The target is Phosphoserine phosphatase RsbU N-terminal domain-containing protein, from Micrococcales.

Target sequence: MSPHRPARLVVDDLTQDYRATLRRFLPRRDEAARESAYELGRHAFTGGISLLVMTRIHQNVAIEVLRETGPDDRVDVAERSGELLLEVLAAYDMSHRSVLEPRHDDRTP

Starting nanobody, numbered sequentially along the chain: EVQLVESGGGVVQPGGSLRLSCVASRITSRLGEMAWYRQTPGNQRDWLATIFITGYGFYADSVKGRFTVSRDNAKNTVYLQMNSLRPEDTALYYCRDEYYGYWGQGTLVTVSS

Both the structures and the changes in binding described here are computed, the latter by a model that scores predicted interfaces; none of it has been measured.

The first variant carries two substitutions, F52Y in CDR2 and Y99W in CDR3. Its predicted affinity decreases sharply. In the parent sequence, the binder's Phe52 lies against the target's Asp17, Ser36, Glu39 and Leu40, while Tyr99 rests on Ala20 and Arg23. The model finds no reliable placement for the variant, so there are no new contacts to explain the drop. One possibility is that the hydroxyl added at position 52 sits poorly where a plain aromatic ring did well, but the bulkier Trp99 could equally be to blame.

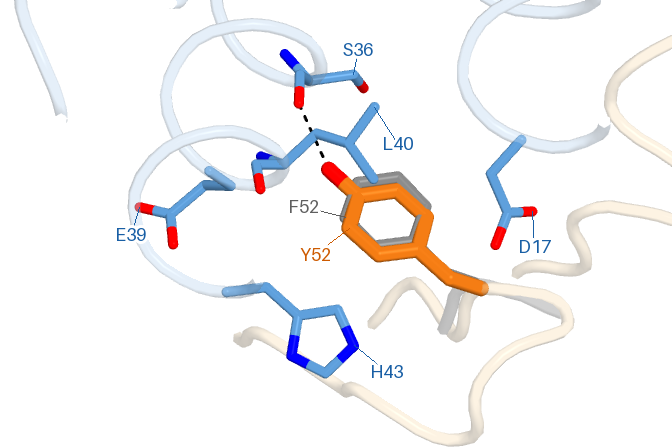
F52Y in close-up, with the old side chain in gray, the new one in orange and the target's Asp17, Ser36, Glu39, Leu40 and His43 in blue. These views use one predicted model apiece and draw its polar contacts as dashes; the discussion ignores those that don't recur across predictions.

Next, Y56H and Y99D are made together on the same parent. The pair is predicted to impair binding, though less severely than the first. Tyr56, in CDR2, hydrogen-bonds to the target's Glu39 and packs against both Glu39 and His43. His56 keeps the hydrogen bond and the contact with His43 but no longer packs on Glu39. In CDR3, Asp99 has only a faint contact with Ala20, where Tyr99 had also covered Arg23. The likely cost is lost contact area, since both new side chains are smaller than tyrosine.

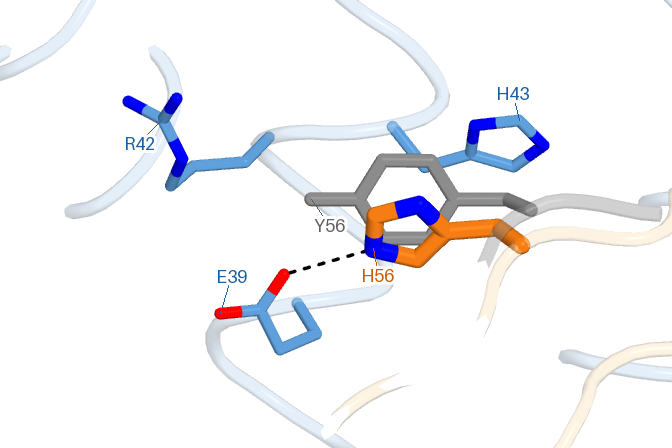
Y56H in close-up, with Glu39, Arg42 and His43 of the target.

The third variant stays within CDR2, combining F52L with T54K. Predicted binding is much weaker. Thr54 does several jobs in the parent: it packs among Leu9, Asp13, Leu14 and His43, its side chain hydrogen-bonds to His43, and its backbone hydrogen-bonds to Asp17. The variant's pose is too uncertain to show which of these survive. Lysine is much longer than threonine and carries a charge, so it may not fit a spot partly lined by leucines. Leu52, for its part, is greasy like phenylalanine but lacks the flat ring.

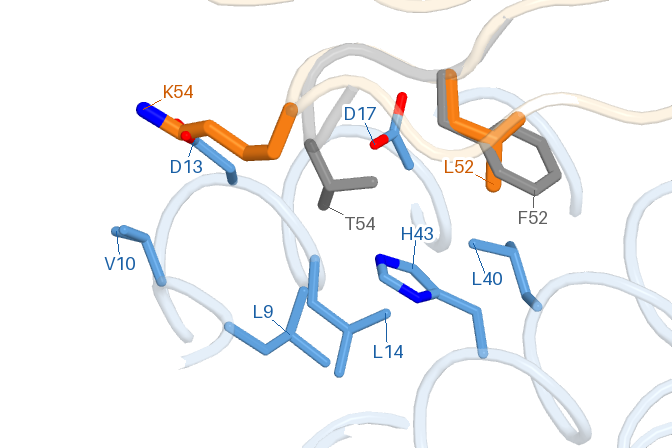
T54K and F52L laid onto the earlier design's pose, with Leu9, Val10, Asp13, Leu14, Asp17, Leu40 and His43 of the target.

Y56N and Y99W come next. The combination is computed to be strongly unfavorable. Asparagine is polar, like tyrosine, but much shorter and without a ring, so it probably cannot replace both the hydrogen bond to Glu39 and the packing on His43. That remains a guess, because the model does not settle on a pose, and Trp99 is changed at the same time.

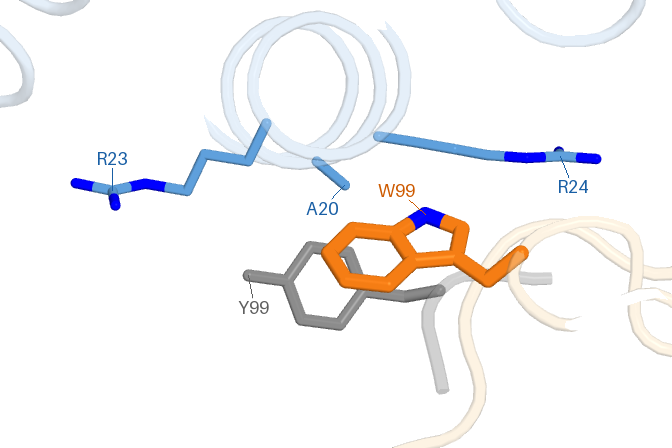
Y99W in close-up, with Ala20, Arg23 and Arg24 of the target.

The next variant pairs Y56M with F58L, again in CDR2. It is predicted to bind far worse, and this time the contacts can be followed. Met56 still packs on Glu39 and His43, and adds Leu40, but it cannot make tyrosine's hydrogen bond to Glu39. Phe58 packs on Glu35 and Glu39 in the parent; Leu58 shifts to Ser36 and Glu39. Elsewhere, Thr54 gains a hydrogen bond to Asp17, but Glu33 loses its bond to Ser36, Phe52 no longer packs on Glu39, and Glu98 loses its backbone hydrogen bond to Arg24. Grease in place of a polar aromatic seems a poor trade beside a charged glutamate.

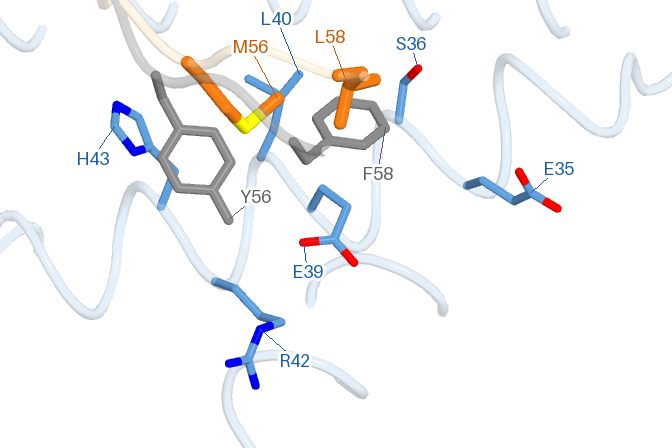
Y56M and F58L in close-up, with Glu35, Ser36, Glu39, Leu40, Arg42 and His43 of the target.

T54L in CDR2 is then joined by E98Y in CDR3. Predicted affinity falls steeply. Leu54 still packs on Asp13, Leu14 and His43 and keeps the backbone hydrogen bond to Asp17, but the side-chain bond to His43 is gone. Glu98 forms a salt bridge with the target's Arg24, along with a backbone hydrogen bond; Tyr98 merely packs on that arginine. Tyr99 also loses its contact with Ala20. Losing a pairing of opposite charges is a plausible part of the cost, though the two substitutions cannot be separated.

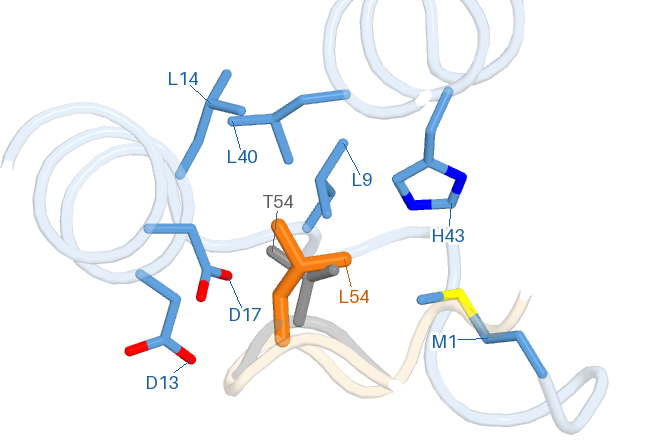
T54L in close-up, with Met1, Leu9, Asp13, Leu14, Asp17, Leu40 and His43 of the target.

Lysine returns at position 54 in the next variant, T54K with Y56Q. The model expects much weaker binding. Both positions touch His43 in the parent, and Tyr56 also reaches Glu39. Glutamine could in principle still hydrogen-bond, but it has no aromatic ring to pack with. With the new pose unresolved, the contacts cannot say which change matters more.

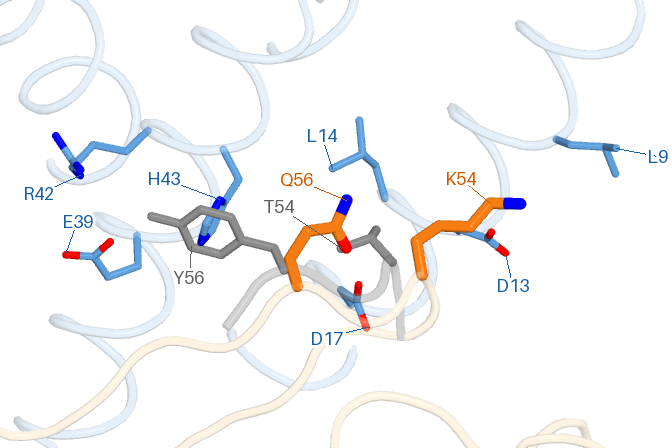
T54K and Y56Q in close-up, with Leu9, Asp13, Leu14, Asp17, Glu39, Arg42 and His43 of the target.

R30H in CDR1 and R96T in CDR3 each remove an arginine. Together they are predicted to impair binding badly. Arg30 makes a salt bridge with the target's Asp13 and a hydrogen bond to Gln16, whereas His30 holds no stable contact. Position 96 has no steady partner before or after. Thr54 also loses its packing on Leu14, and Glu98 its backbone bond to Arg24. Histidine is shorter than arginine and usually only weakly charged, which may be why it does not replace the link to Asp13.

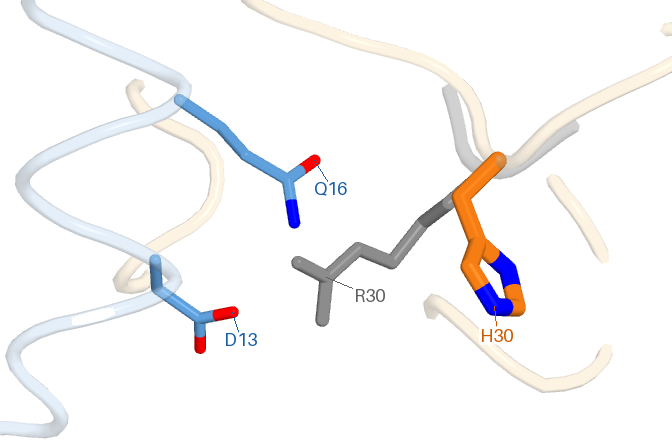
R30H in close-up, with Asp13 and Gln16 of the target.

Now I53D in CDR2 is tried with E98F in CDR3. Computed binding is far weaker. Ile53 packs on Asp13, Gln16 and Asp17, and its backbone hydrogen-bonds to Asp17. Asp53 would bring a negative charge next to two target aspartates, where repulsion is expected. Phe98 cannot form the salt bridge to Arg24. Both arguments rest on the parent's contacts, as the variant itself has no dependable pose.

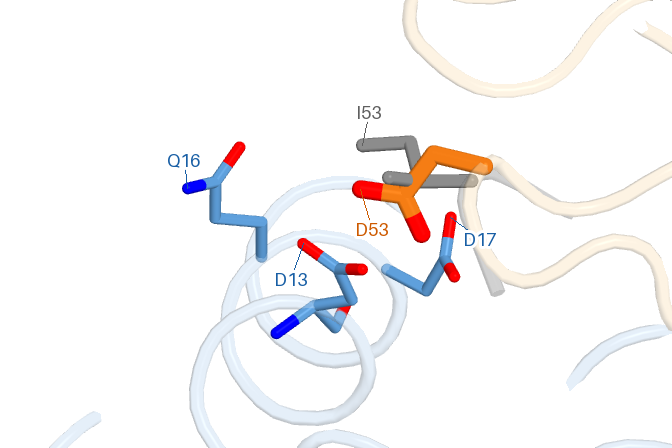
I53D laid onto the earlier design's pose, with Asp13, Gln16 and Asp17 of the target.

The next pair is E33M in CDR1 and G101D in CDR3. Predicted affinity increases, and both substitutions are carried forward into a new parent sequence. The contacts do not make the reason obvious. Glu33 gives up its hydrogen bond to Ser36, and Met33 only grazes Asp17, Thr21 and Ser36. Position 101 touches nothing steadily in either version. Phe52 loses packing on Ser36, Thr54 on Leu14, and Glu98 its backbone bond to Arg24. Removing a negative charge near Asp17 may help, but the gain belongs to the pair.

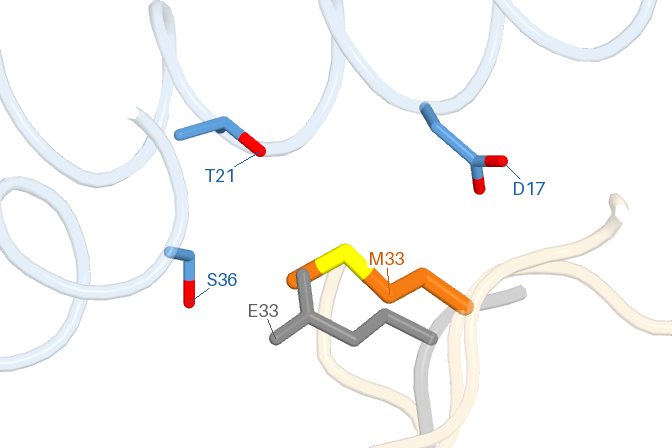
E33M in close-up, with Asp17, Thr21 and Ser36 of the target.

On this new parent, R30H is tried again, now with M33D. The variant is predicted to bind much worse. Arg30 still has its salt bridge with Asp13 in the parent, and histidine is again a weak substitute for it. Asp33 puts a negative charge back at the position that had just lost one, close to the target's Asp17. No trustworthy pose is available to weigh the two effects.

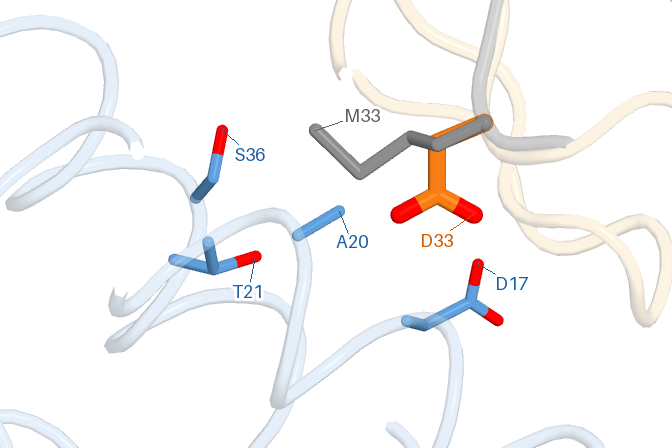
M33D laid onto the earlier design's pose, with Asp17, Ala20, Thr21 and Ser36 of the target.

F52N and Y99W follow. Predicted binding drops by a wide margin. Phe52 now packs on Asp17, Glu39 and Leu40, and Tyr99 on Arg19, Ala20 and Arg23. Asparagine is small and polar, so it likely gives up most of what the phenyl ring covers, particularly over Leu40. The model offers no firm placement for either new side chain.

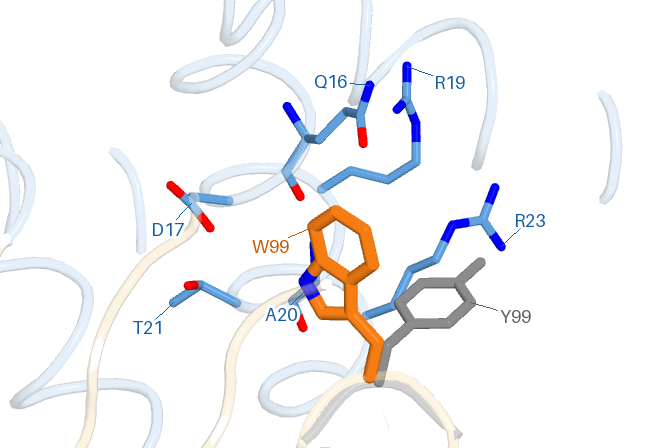
Y99W laid onto the earlier design's pose, with Gln16, Asp17, Arg19, Ala20, Thr21 and Arg23 of the target.

Two CDR3 substitutions come next, R96D and Y99F. They are computed to be unfavorable, though not drastically so. Arg96 lies near the target's Arg24, like charge facing like, so an acid there looks sensible on paper. Yet Asp96 forms no steady contact. Phe99 packs only on Arg23, losing Arg19 and Ala20. The reduced packing at position 99 may account for the decline, but charge complementarity alone evidently does not rescue the pair.

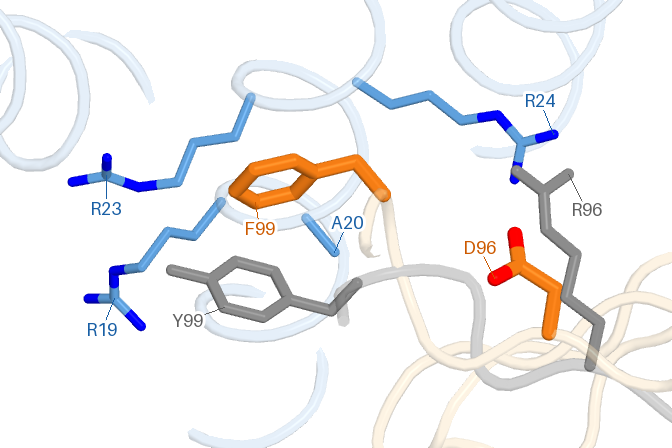
Y99F and R96D in close-up, with Arg19, Ala20, Arg23 and Arg24 of the target.

I53L is a conservative change, and it is paired with Y99N. Again the prediction is weaker binding, by a moderate step. Leu53 keeps the backbone hydrogen bond to Asp17 and the packing on Asp13 and Gln16, but not the packing on Asp17. Asn99 has just a trace of contact with Ala20. The larger visible loss is at position 99, where a small polar side chain replaces a broad ring.

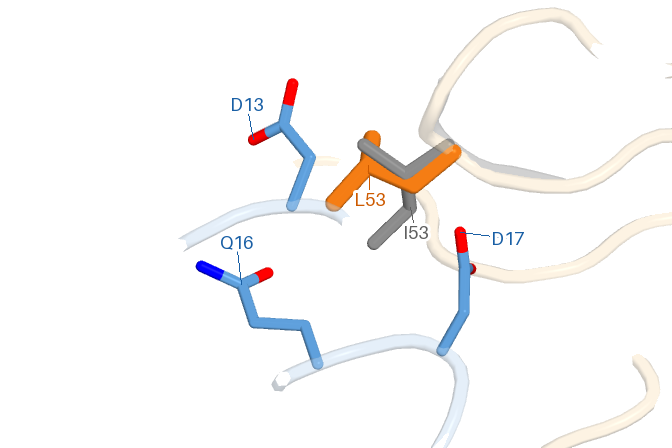
I53L in close-up, with Asp13, Gln16 and Asp17 of the target.

T54Y and Y56I swap the character of two nearby CDR2 positions. The model predicts a severe loss of affinity. Thr54 packs on Leu9, Asp13 and His43 and hydrogen-bonds to His43; tyrosine keeps a hydroxyl but is far larger. Ile56 has no polar group for Glu39. Either could do the damage, and the uncertain pose does not decide between them.

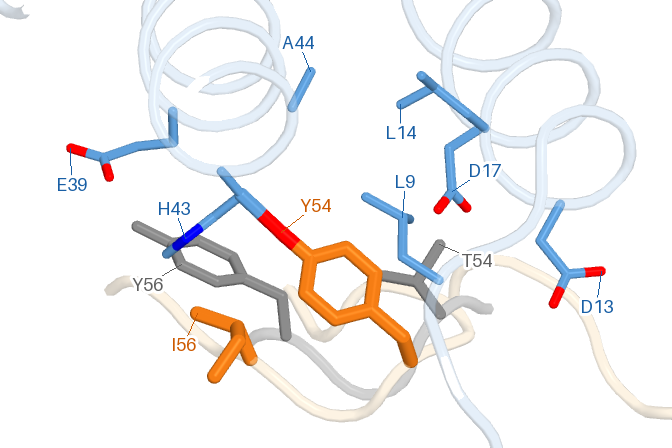
T54Y and Y56I in close-up, with Leu9, Asp13, Leu14, Asp17, Glu39, His43 and Ala44 of the target.

T54S trims a single methyl group, and Y99D comes with it. This variant is predicted to bind better, so Ser54 and Asp99 join Met33 and Asp101 in the parent sequence. Ser54 keeps the hydrogen bond to His43 and packs on it, while giving up Leu9 and Asp13. Asp99 leaves Arg19, Ala20 and Arg23 but gains a hydrogen bond to Gln16. Tyr56 loses its packing on Glu39. The new polar contact may outweigh the lost packing, although Asp99 found no such partner when paired with His56 on the starting design.

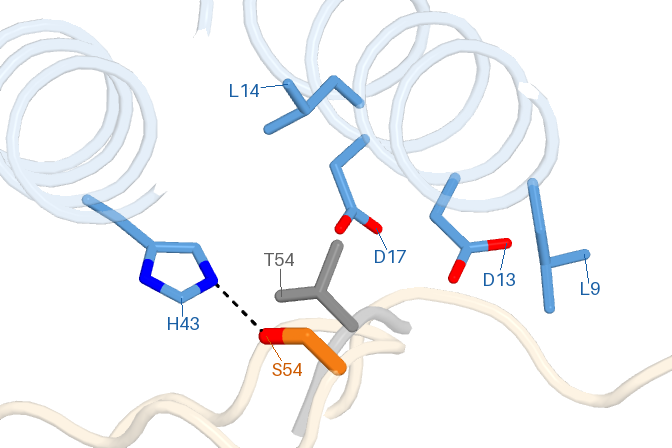
T54S in close-up, with Leu9, Asp13, Leu14, Asp17 and His43 of the target.

F52T is then combined with R96D. Predicted affinity decreases heavily. Phe52 packs on Asp17, Glu39, Leu40 and His43 in the parent, and threonine is too small to cover the same ground. Asp96 reappears beside a different partner, with no better result. The model is unsure of the pose, so the shares of blame stay open.

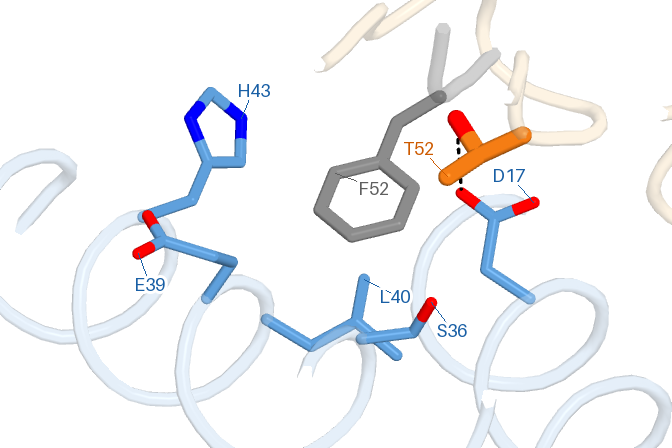
F52T in close-up, with Asp17, Ser36, Glu39, Leu40 and His43 of the target.

The best design is therefore the one carrying E33M, G101D, T54S and Y99D, and its predicted binding is far stronger than that of the starting nanobody.

Final sequence: EVQLVESGGGVVQPGGSLRLSCVASRITSRLGMMAWYRQTPGNQRDWLATIFISGYGFYADSVKGRFTVSRDNAKNTVYLQMNSLRPEDTALYYCRDEDYDYWGQGTLVTVSS

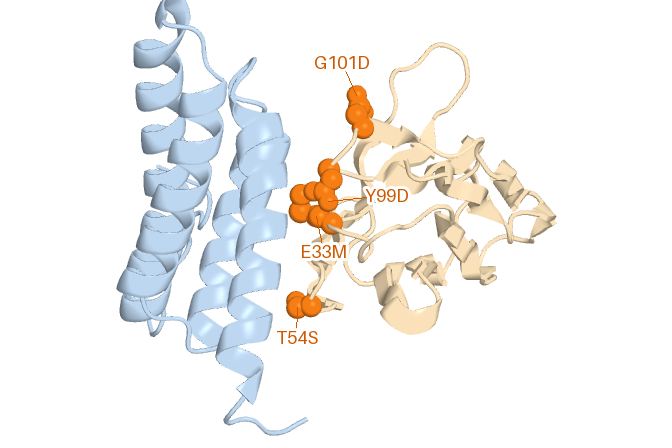
The whole final complex, with the target in pale blue, the binder in pale orange and the side chains that differ from the start as orange spheres.

What does this target want from a binder? Its site is a helical surface with acidic residues (Asp13, Asp17, Glu39), a basic one at Arg24, and His43 at one edge. Every variant changes two positions at once, so these lessons are what the predictions favor, not proven rules.

Position 52 favors phenylalanine: Tyr, Leu, Asn and Thr all come with large predicted losses. Position 56 favors tyrosine, which joins a hydrogen bond to Glu39 with packing on His43; His, Asn, Met, Gln and Ile all fare worse. Phe58 supports the same patch, though only leucine is tried there. Position 53 wants a greasy side chain, with isoleucine preferred; the leucine variant loses less than the aspartate one.

Charges should be matched. Arg30 pairs with Asp13, and both histidine variants do much worse. Glu98 pairs with Arg24, and neither aromatic replacement is tolerated in its pairing. Position 54 favors a small hydroxyl side chain that can bond to His43, while Lys, Leu and Tyr look too large or wrongly equipped.

Position 99 depends on context. Trp, Phe and Asn appear only in weaker variants, while Asp appears in one weaker and one stronger. Met33 and Asp101 are favored together, with no clear contact to explain why. Finally, avoid replacing Arg96 just because it sits near Arg24: neither Thr nor Asp there comes with any predicted gain.